# Fitting a nanobody to a bacterial CBS domain-containing protein

This site on a bacterial CBS domain-containing protein mixes oily helical surface with acidic and basic side chains and polar loops. The chemical problem is to cover the oily parts while finding partners for the polar groups that binding takes out of water. Every structure and binding effect described here is inferred by computation, not observed in an experiment.

Target sequence: MHTVKQILGQKESNEIWSIEPDATVLEAIQAMADKRAGALLVMEGSALKGIISERDYAREVILKGRSSKDTLVEEIMSTKLITAPSTQSVDASLAIMSTNHIRHLPIVDDDTVIGVLSLGDLVKDVISDQQSTIEQLENYIRG

Starting binder: DVQLVESGGGLVQPGGSLRLSCAASESLSSIPVMAWYRQGPGEQRELVAVITSDGDAYYADSVKGRFTISRDNAKNMVYLLMSNLRPEDTAVYYCNRDKDGPWGQGTQVTVSS

Computed backbone of the complex, before any changes:
Amino acid sequence: MHTVKQILGQKESNEIWSIEPDATVLEAIQAMADKRAGALLVMEGSALKGIISERDYAREVILKGRSSKDTLVEEIMSTKLITAPSTQSVDASLAIMSTNHIRHLPIVDDDTVIGVLSLGDLVKDVISDQQSTIEQLENYIRG
Amino acid sequence: DVQLVESGGGLVQPGGSLRLSCAASESLSSIPVMAWYRQGPGEQRELVAVITSDGDAYYADSVKGRFTISRDNAKNMVYLLMSNLRPEDTAVYYCNRDKDGPWGQGTQVTVSS
Repeated sequence: MHTVKQILGQKESNEIWSIEPDATVLEAIQAMADKRAGALLVMEGSALKGIISERDYAREVILKGRSSKDTLVEEIMSTKLITAPSTQSVDASLAIMSTNHIRHLPIVDDDTVIGVLSLGDLVKDVISDQQSTIEQLENYIRG
Repeated sequence: DVQLVESGGGLVQPGGSLRLSCAASESLSSIPVMAWYRQGPGEQRELVAVITSDGDAYYADSVKGRFTISRDNAKNMVYLLMSNLRPEDTAVYYCNRDKDGPWGQGTQVTVSS
């Protein structure tokens, strides 16, 4: 059973991408594109205020005919902050995300944001772990 | 700036189908959201459909159940499959990232018996 800390350590990059609440949605989308991230943490200094995602942009800006240049991040960001400590298991984290209908989970230890995991990050780990177990069993039987 | 070229329009009878294509000059993997818009004669441009990088799609009420937006990041293409076309779907169709960005020439769709 893997922990979230192990998954964070396996990512190619563990940089935390953030944006301020008073930035424009256009700036947020540009940052998501530059960083190839599906979401950004919304932070005021070191304080986590929310999270903004591509889905928020699609549903709350584009679909509603709003201007990304004239809409602030704080106007559309998710403020229902669901986080997990780095010691949380992958399975428990998936359950939390499913129950709360979120696709990005900020990882916070001692009030410090140490990373963000996507639903895809966690699912990829589950798949890899199952494949590795199958391979180990096959090697043991043959070898 | 990303250059977007729309194609696939044409003349079609009511009830028919068309697939529009949007070719991007830059990698779509770095563009989080793509959308199709349309502008009918004498009308303002309106949103038709929008798709995220993960493939979540949302539609204007007027086209729900008839149109499907999709994207192929490997080919740098965004598509709009239009089914059960009606005369009121007649418009120039545009793809774009944002309603405030520069617009291409679009592709004309004409639904007429």

The binder is a 113-residue nanobody with three binding loops, CDR1 to CDR3. Residues are numbered sequentially along each chain, without an antibody numbering scheme. Each variant makes substitutions in the running best, initially the starting binder.

## Variant 1

True or false: the S29D, S30T, D98Y variant and the running best are predicted to bind about equally?

Result: False; predicted binding is far worse. Binder Ser29 and Ser30 in CDR1 only graze the target, whereas Asp98 in CDR3 hydrogen-bonds to target Ser68. Losing that bond may matter, but the variant has no reliable placement to inspect. The starting binder stays.

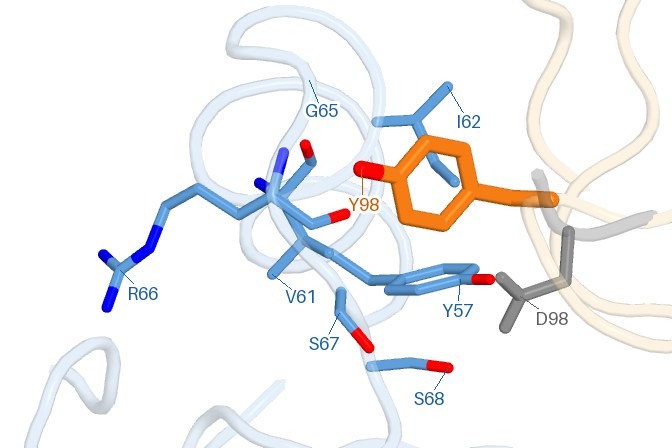
D98Y laid onto the earlier pose near target Tyr57, Ile62 and Ser68, with the old side chain gray, the new one orange and target residues blue. The close-ups each come from a single predicted structure, whose polar contacts are dashed; a bond that most other predictions lack is treated as absent in the text.

## Variant 2

With R97F and D98G, would the modelled binder hold the target more firmly?

Result: No, less firmly. Binder position 97 makes little contact with either side chain. Gly98 gives up the bond to target Ser68, and although binder Asp100 picks it up, binder Lys99 loses its packing on target residues 65–67. CDR3 seems to fit this loop less well. Neither substitution is kept.

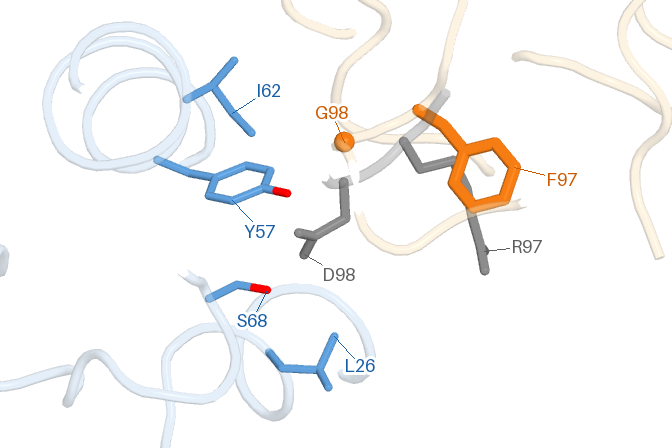
R97F and D98G with target Leu26, Tyr57, Ile62 and Ser68.

## Variant 3

How is the T52L, G101Y variant predicted to bind compared with the running best?

Result: More tightly. In CDR2, Leu52 keeps threonine's contact with target Glu54 and also reaches target Arg55. In CDR3, Tyr101 packs against target Leu26 and hydrogen-bonds to target Gln30, where glycine had no stable contact. Both plausibly bury more surface, and both enter the running best.

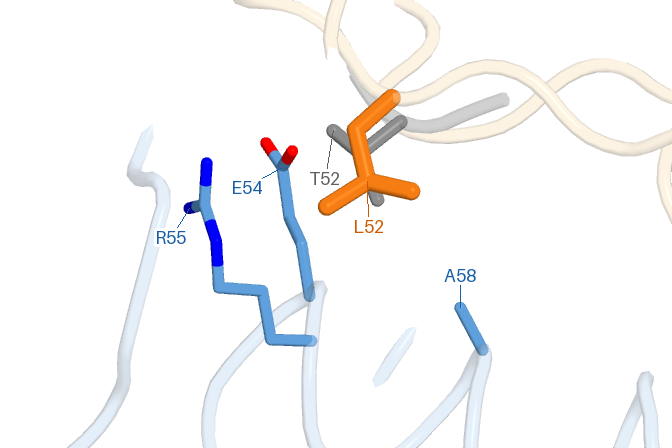
T52L with target Glu54, Arg55 and Ala58.

## Variant 4

True or false: V50W leaves predicted binding about the same?

Result: False; it is predicted to be worse. Val50 in CDR2 rests on target Ile62 and Leu63, but tryptophan retains only Leu63. Binder Pro32, Leu52 and Tyr58 each lose a contact too, suggesting that the large ring disturbs its neighbours' fit. Val50 stays.

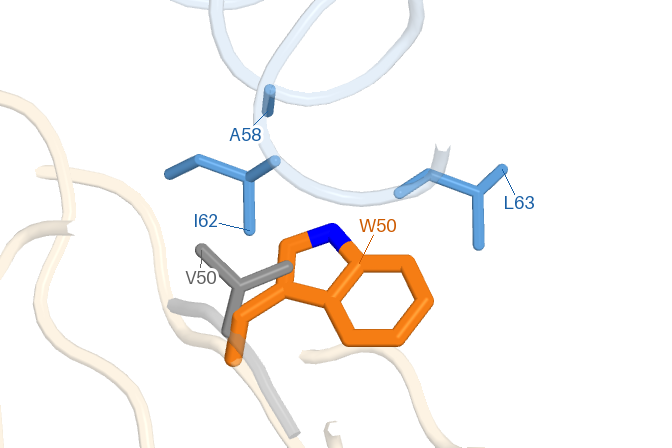
V50W with target Ala58, Ile62 and Leu63.

## Variant 5

Would D56E give the binder a firmer predicted hold?

Result: No, about as firm as before. Asp56 in CDR2 forms salt bridges with target Arg55 and Arg103. The longer glutamate keeps both and adds target Arg59, yet an extra ion pair may gain little once it is stripped of water. Asp56 stays.

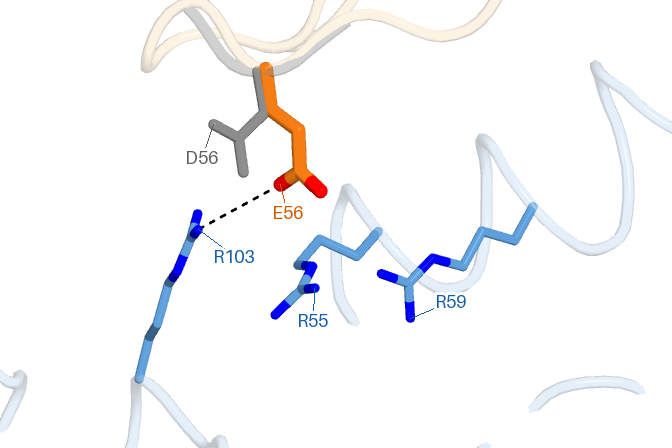
D56E with target Arg55, Arg59 and Arg103.

## Variant 6

How does the S30N, L52F, Y58N variant compare with the running best in predicted binding?

Result: It binds far more weakly in the model. Binder Tyr58 lies across target Ala58, Arg59 and Leu63, while asparagine reaches only Leu63. Binder Phe52 trades target Glu54 for Ala58, and position 30 stays peripheral. Poorer CDR2 packing is a likely cause. None is kept.

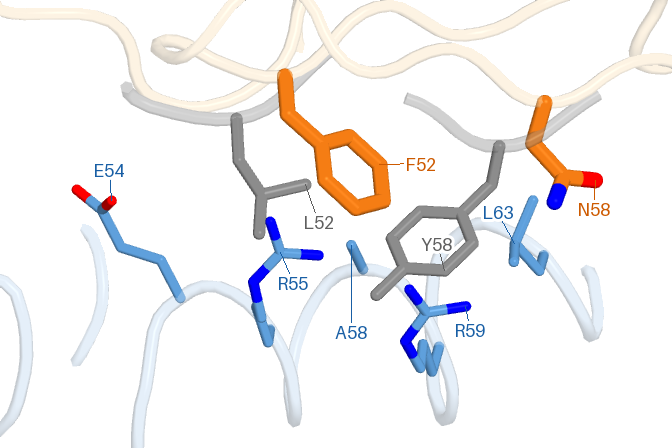
Y58N and L52F with target Glu54, Arg55, Ala58, Arg59 and Leu63.

## Variant 7

True or false: the variant with S30N alone and the running best are predicted to bind about equally?

Result: True. Serine and asparagine both just brush target Ala33 and Arg36. This points to the CDR2 substitutions, singly or together, as the source of variant 6's loss. Ser30 stays.

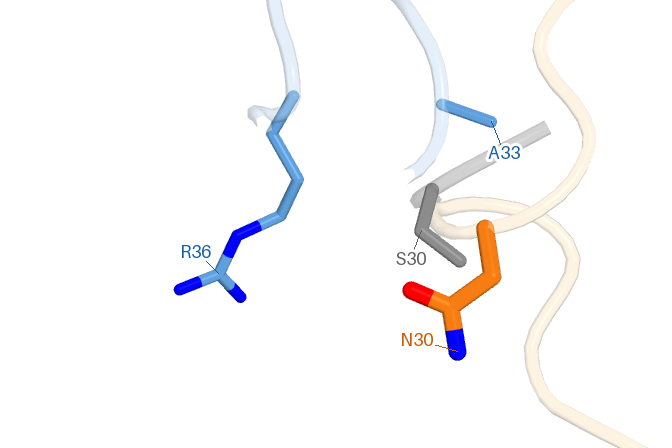
S30N with target Ala33 and Arg36.

## Variant 8

With S30Y, P32K and S53E, would the binder be expected to hold more firmly?

Result: No, less firmly. Binder Tyr30 gains a hydrogen bond to target Arg36, and binder Lys32 one to the backbone of target Ala37. However, Ser53 in CDR2 hydrogen-bonds to target Glu54, and glutamate replaces that pairing with two nearby negative charges. Repulsion may outweigh the gains. All three are dropped.

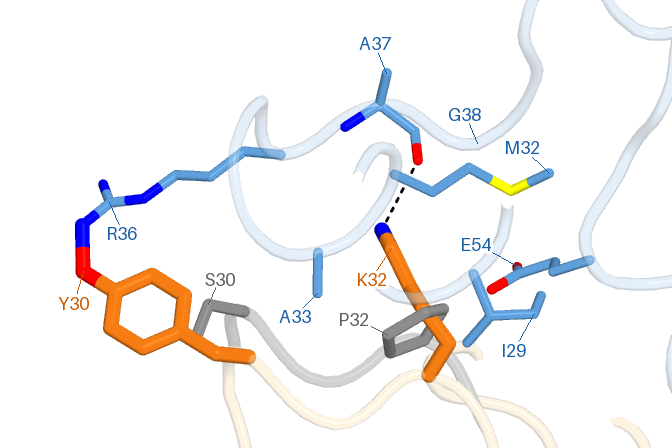
P32K and S30Y with target Ala33, Arg36, Ala37 and Glu54.

## Variant 9

How is the S30T, Y101F variant predicted to bind relative to the running best?

Result: About as well. Binder Thr30 remains at the margin. Binder Phe101 still covers target Leu26 but lacks the hydroxyl that bonds to target Gln30, suggesting that this bond is dispensable. The running best is unchanged.

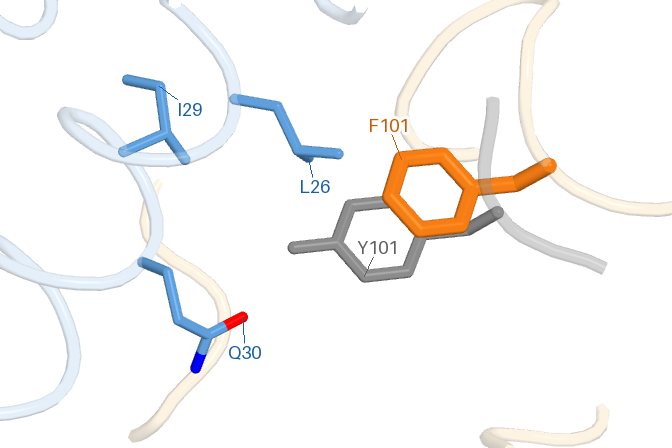
Y101F with target Leu26, Ile29 and Gln30.

## Variant 10

True or false: the P32R variant and the running best have about equal predicted affinity?

Result: False; the variant's is higher. Pro32 in CDR1 touches target Ala33 and Glu54. Arginine extends to target Met32, Arg36 and Ala37, hydrogen-bonds to the Ala37 backbone and forms a salt bridge with Glu54. Its reach and positive charge both appear to suit the site. P32R joins the running best.

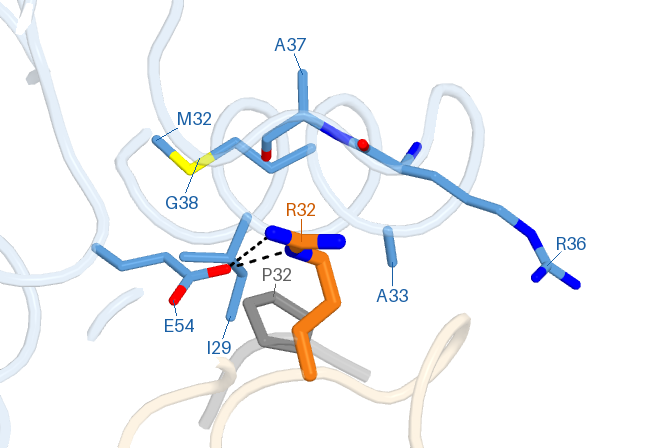
P32R with target Met32, Ala33, Arg36, Ala37 and Glu54.

## Variant 11

Would R32S, S53G and Y58F together tighten the predicted hold?

Result: No, they loosen it. Binder Ser32 hydrogen-bonds to target Glu54 but lacks arginine's salt bridge and broad packing, and binder Gly53 loses serine's bonds to the same glutamate. Binder Phe58 preserves tyrosine's packing, so the losses around Glu54 are the likelier explanation. None is kept.

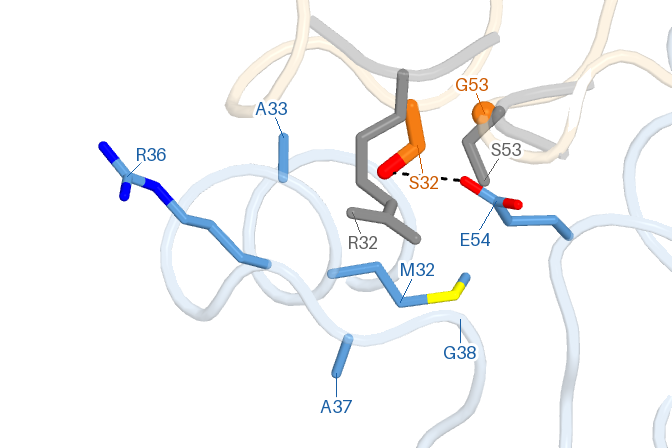
R32S and S53G with target Met32, Ala33, Arg36, Ala37 and Glu54.

## Variant 12

How does the R97M, K99I, D100N variant compare with the running best in predicted binding?

Result: It is predicted to bind more tightly. Binder Met97 makes a backbone hydrogen bond to target Tyr57, as Arg97 did in some earlier designs. Binder Ile99 keeps only target Ser67 among lysine's partners. Binder Asn100 retains aspartate's bonds to target Ser67 and Ser68 and adds packing on target Leu26. Three fewer charges may make CDR3 easier to bury, though the contacts do not settle the cause. All three enter the running best.

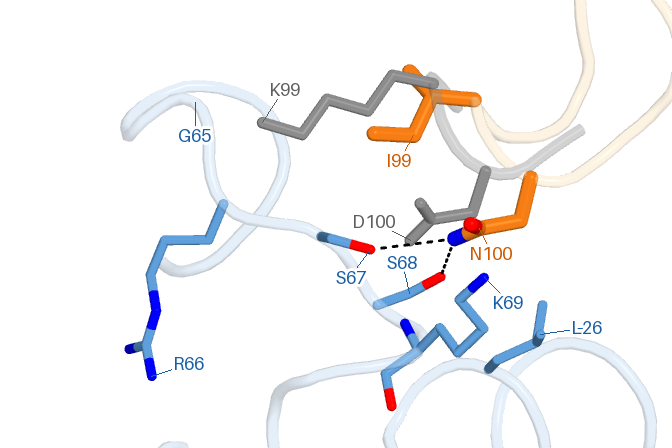
D100N and K99I with target Leu26 and loop residues Gly65 to Lys69.

## Variant 13

True or false: R32Y with D98S leaves predicted binding about the same?

Result: False; it is predicted to be far worse, with no trustworthy pose. Tyrosine cannot reproduce binder Arg32's salt bridge to target Glu54. Serine may be too short to replace binder Asp98, which now touches target Ile29 and hydrogen-bonds to target Tyr57 and Ser68. Both substitutions are dropped.

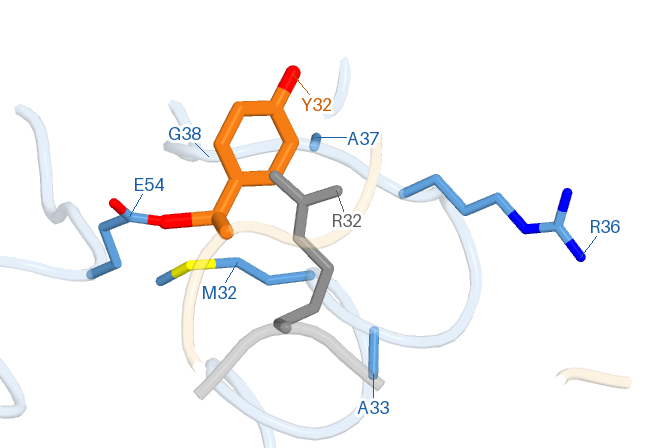
R32Y with target Ala33, Arg36, Ala37 and Glu54.

## Variant 14

With Y58P and D98M, would the modelled binder hold more firmly?

Result: No, far less firmly, and its position is uncertain. Proline removes the binder ring that covers target Ala58, Arg59 and Leu63, and may distort the backbone. Methionine is a poor substitute for binder Asp98 as a hydrogen-bond acceptor. Either could be responsible, and neither is kept.

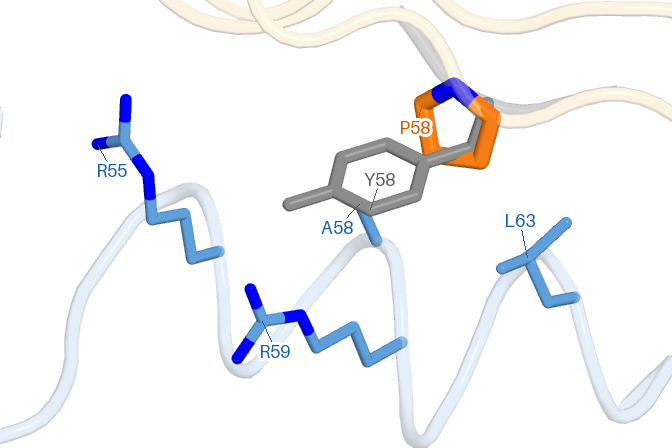
Y58P laid onto the earlier pose near target Ala58, Arg59 and Leu63.

## Variant 15

How is the S30Y, S53D variant predicted to bind compared with the running best?

Result: More weakly. Binder Tyr30 only skims target Arg36, against which Ser30 now packs. Binder Asp53 loses serine's hydrogen bonds to target Glu54. As in variant 8, an acid seems ill suited here, but S30Y accompanies it both times. Both serines stay.

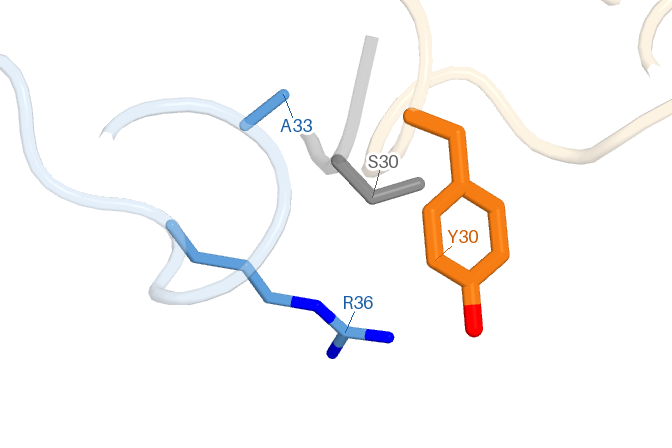
S30Y with target Ala33 and Arg36.

## Variant 16

True or false: the S53K, D54N, Y101G variant and the running best are predicted to bind about equally?

Result: False; predicted binding is far worse, with no dependable placement. The substitutions replace binder Ser53, neutralize binder Asp54, which pairs with target Arg55 and Arg103, and remove the binder ring on target Leu26. Their effects cannot be separated, and none is kept.

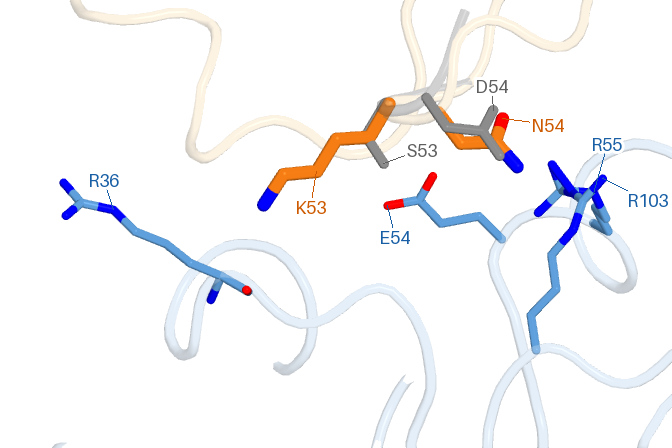
D54N and S53K laid onto the earlier pose near target Glu54, Arg55 and Arg103.

## Variant 17

Would Y58H and D98S give a firmer predicted hold?

Result: No, a far weaker one, without a credible pose. At binder position 58, the smaller, more polar histidine may cover target Ala58 and Leu63 less well. D98S again removes the carboxylate that serves target Tyr57 and Ser68. The running best stands.

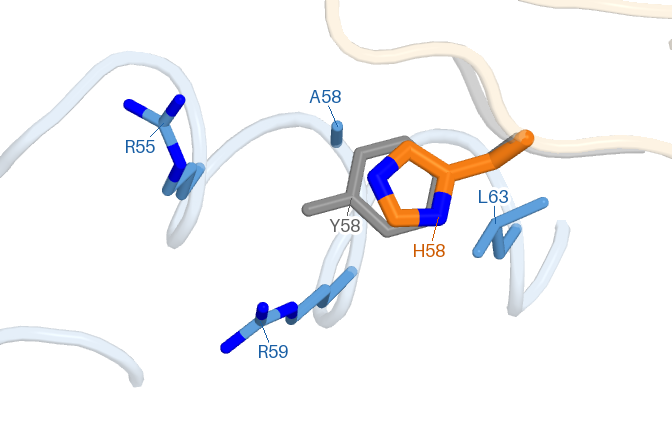
Y58H laid onto the earlier pose near target Ala58, Arg59 and Leu63.

## Variant 18

How does the R32D variant compare with the running best in predicted binding?

Result: It is predicted to bind far more weakly. Binder Asp32 packs on target Met32 and Ala33 and bonds to the Ala33 backbone, but it puts a negative charge beside target Glu54. Exchanging a salt bridge for repulsion probably explains much of the loss. Arg32 stays.

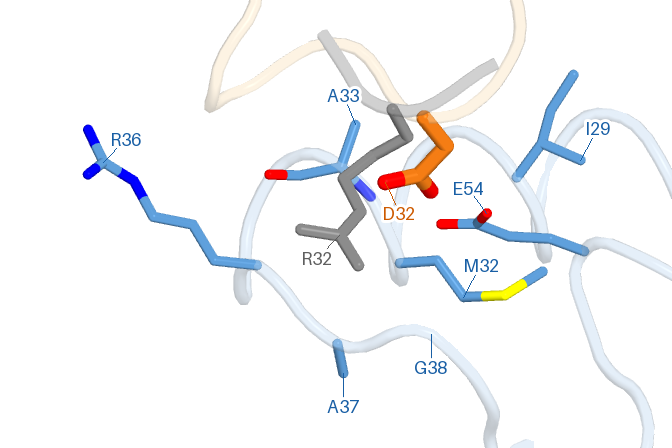
R32D with target Met32, Ala33 and Glu54.

## The final design

Variant 12 is the best overall, carrying P32R, T52L, R97M, K99I, D100N and G101Y. It is predicted to bind far better than the starting binder, and its interface is modelled with confidence.

Final sequence: DVQLVESGGGLVQPGGSLRLSCAASESLSSIRVMAWYRQGPGEQRELVAVILSDGDAYYADSVKGRFTISRDNAKNMVYLLMSNLRPEDTAVYYCNMDINYPWGQGTQVTVSS

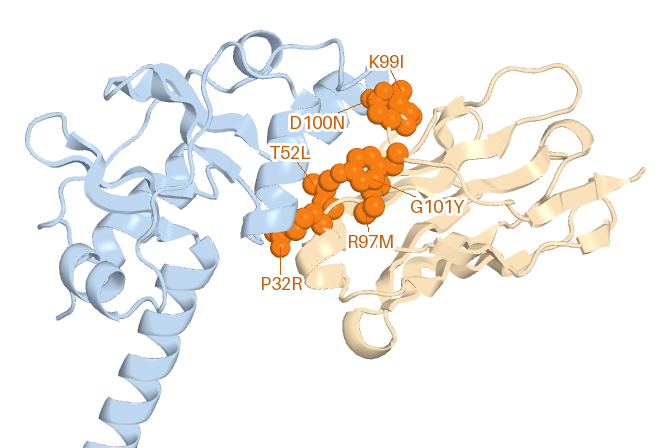
The whole final complex, with the target pale blue, the binder pale orange and side chains that differ from the start as orange spheres.

## What this target wants

Around target Glu54, the predictions favor arginine at binder position 32, the only improvement isolated by a single substitution, and serine at 53. Facing target Arg55 and Arg103, the best design keeps acids at binder positions 54 and 56, with glutamate tolerated at 56.

On the helices, the predictions favor compact valine at binder position 50, which shares target Ile62 with framework Leu47, leucine at 52, and aromatic rings at 58 and 101. Along the target's Ser67–Lys69 loop, they favor Asp98 with uncharged neighbours Met97, Ile99 and Asn100. Binder position 30 tolerates small polar residues.

The predictions argue against acids near target Glu54 and tryptophan at binder position 50. Every variant that replaces binder Ser53 or Asp98, or changes Tyr58, also fares worse, although each carries other substitutions, so those warnings are less certain.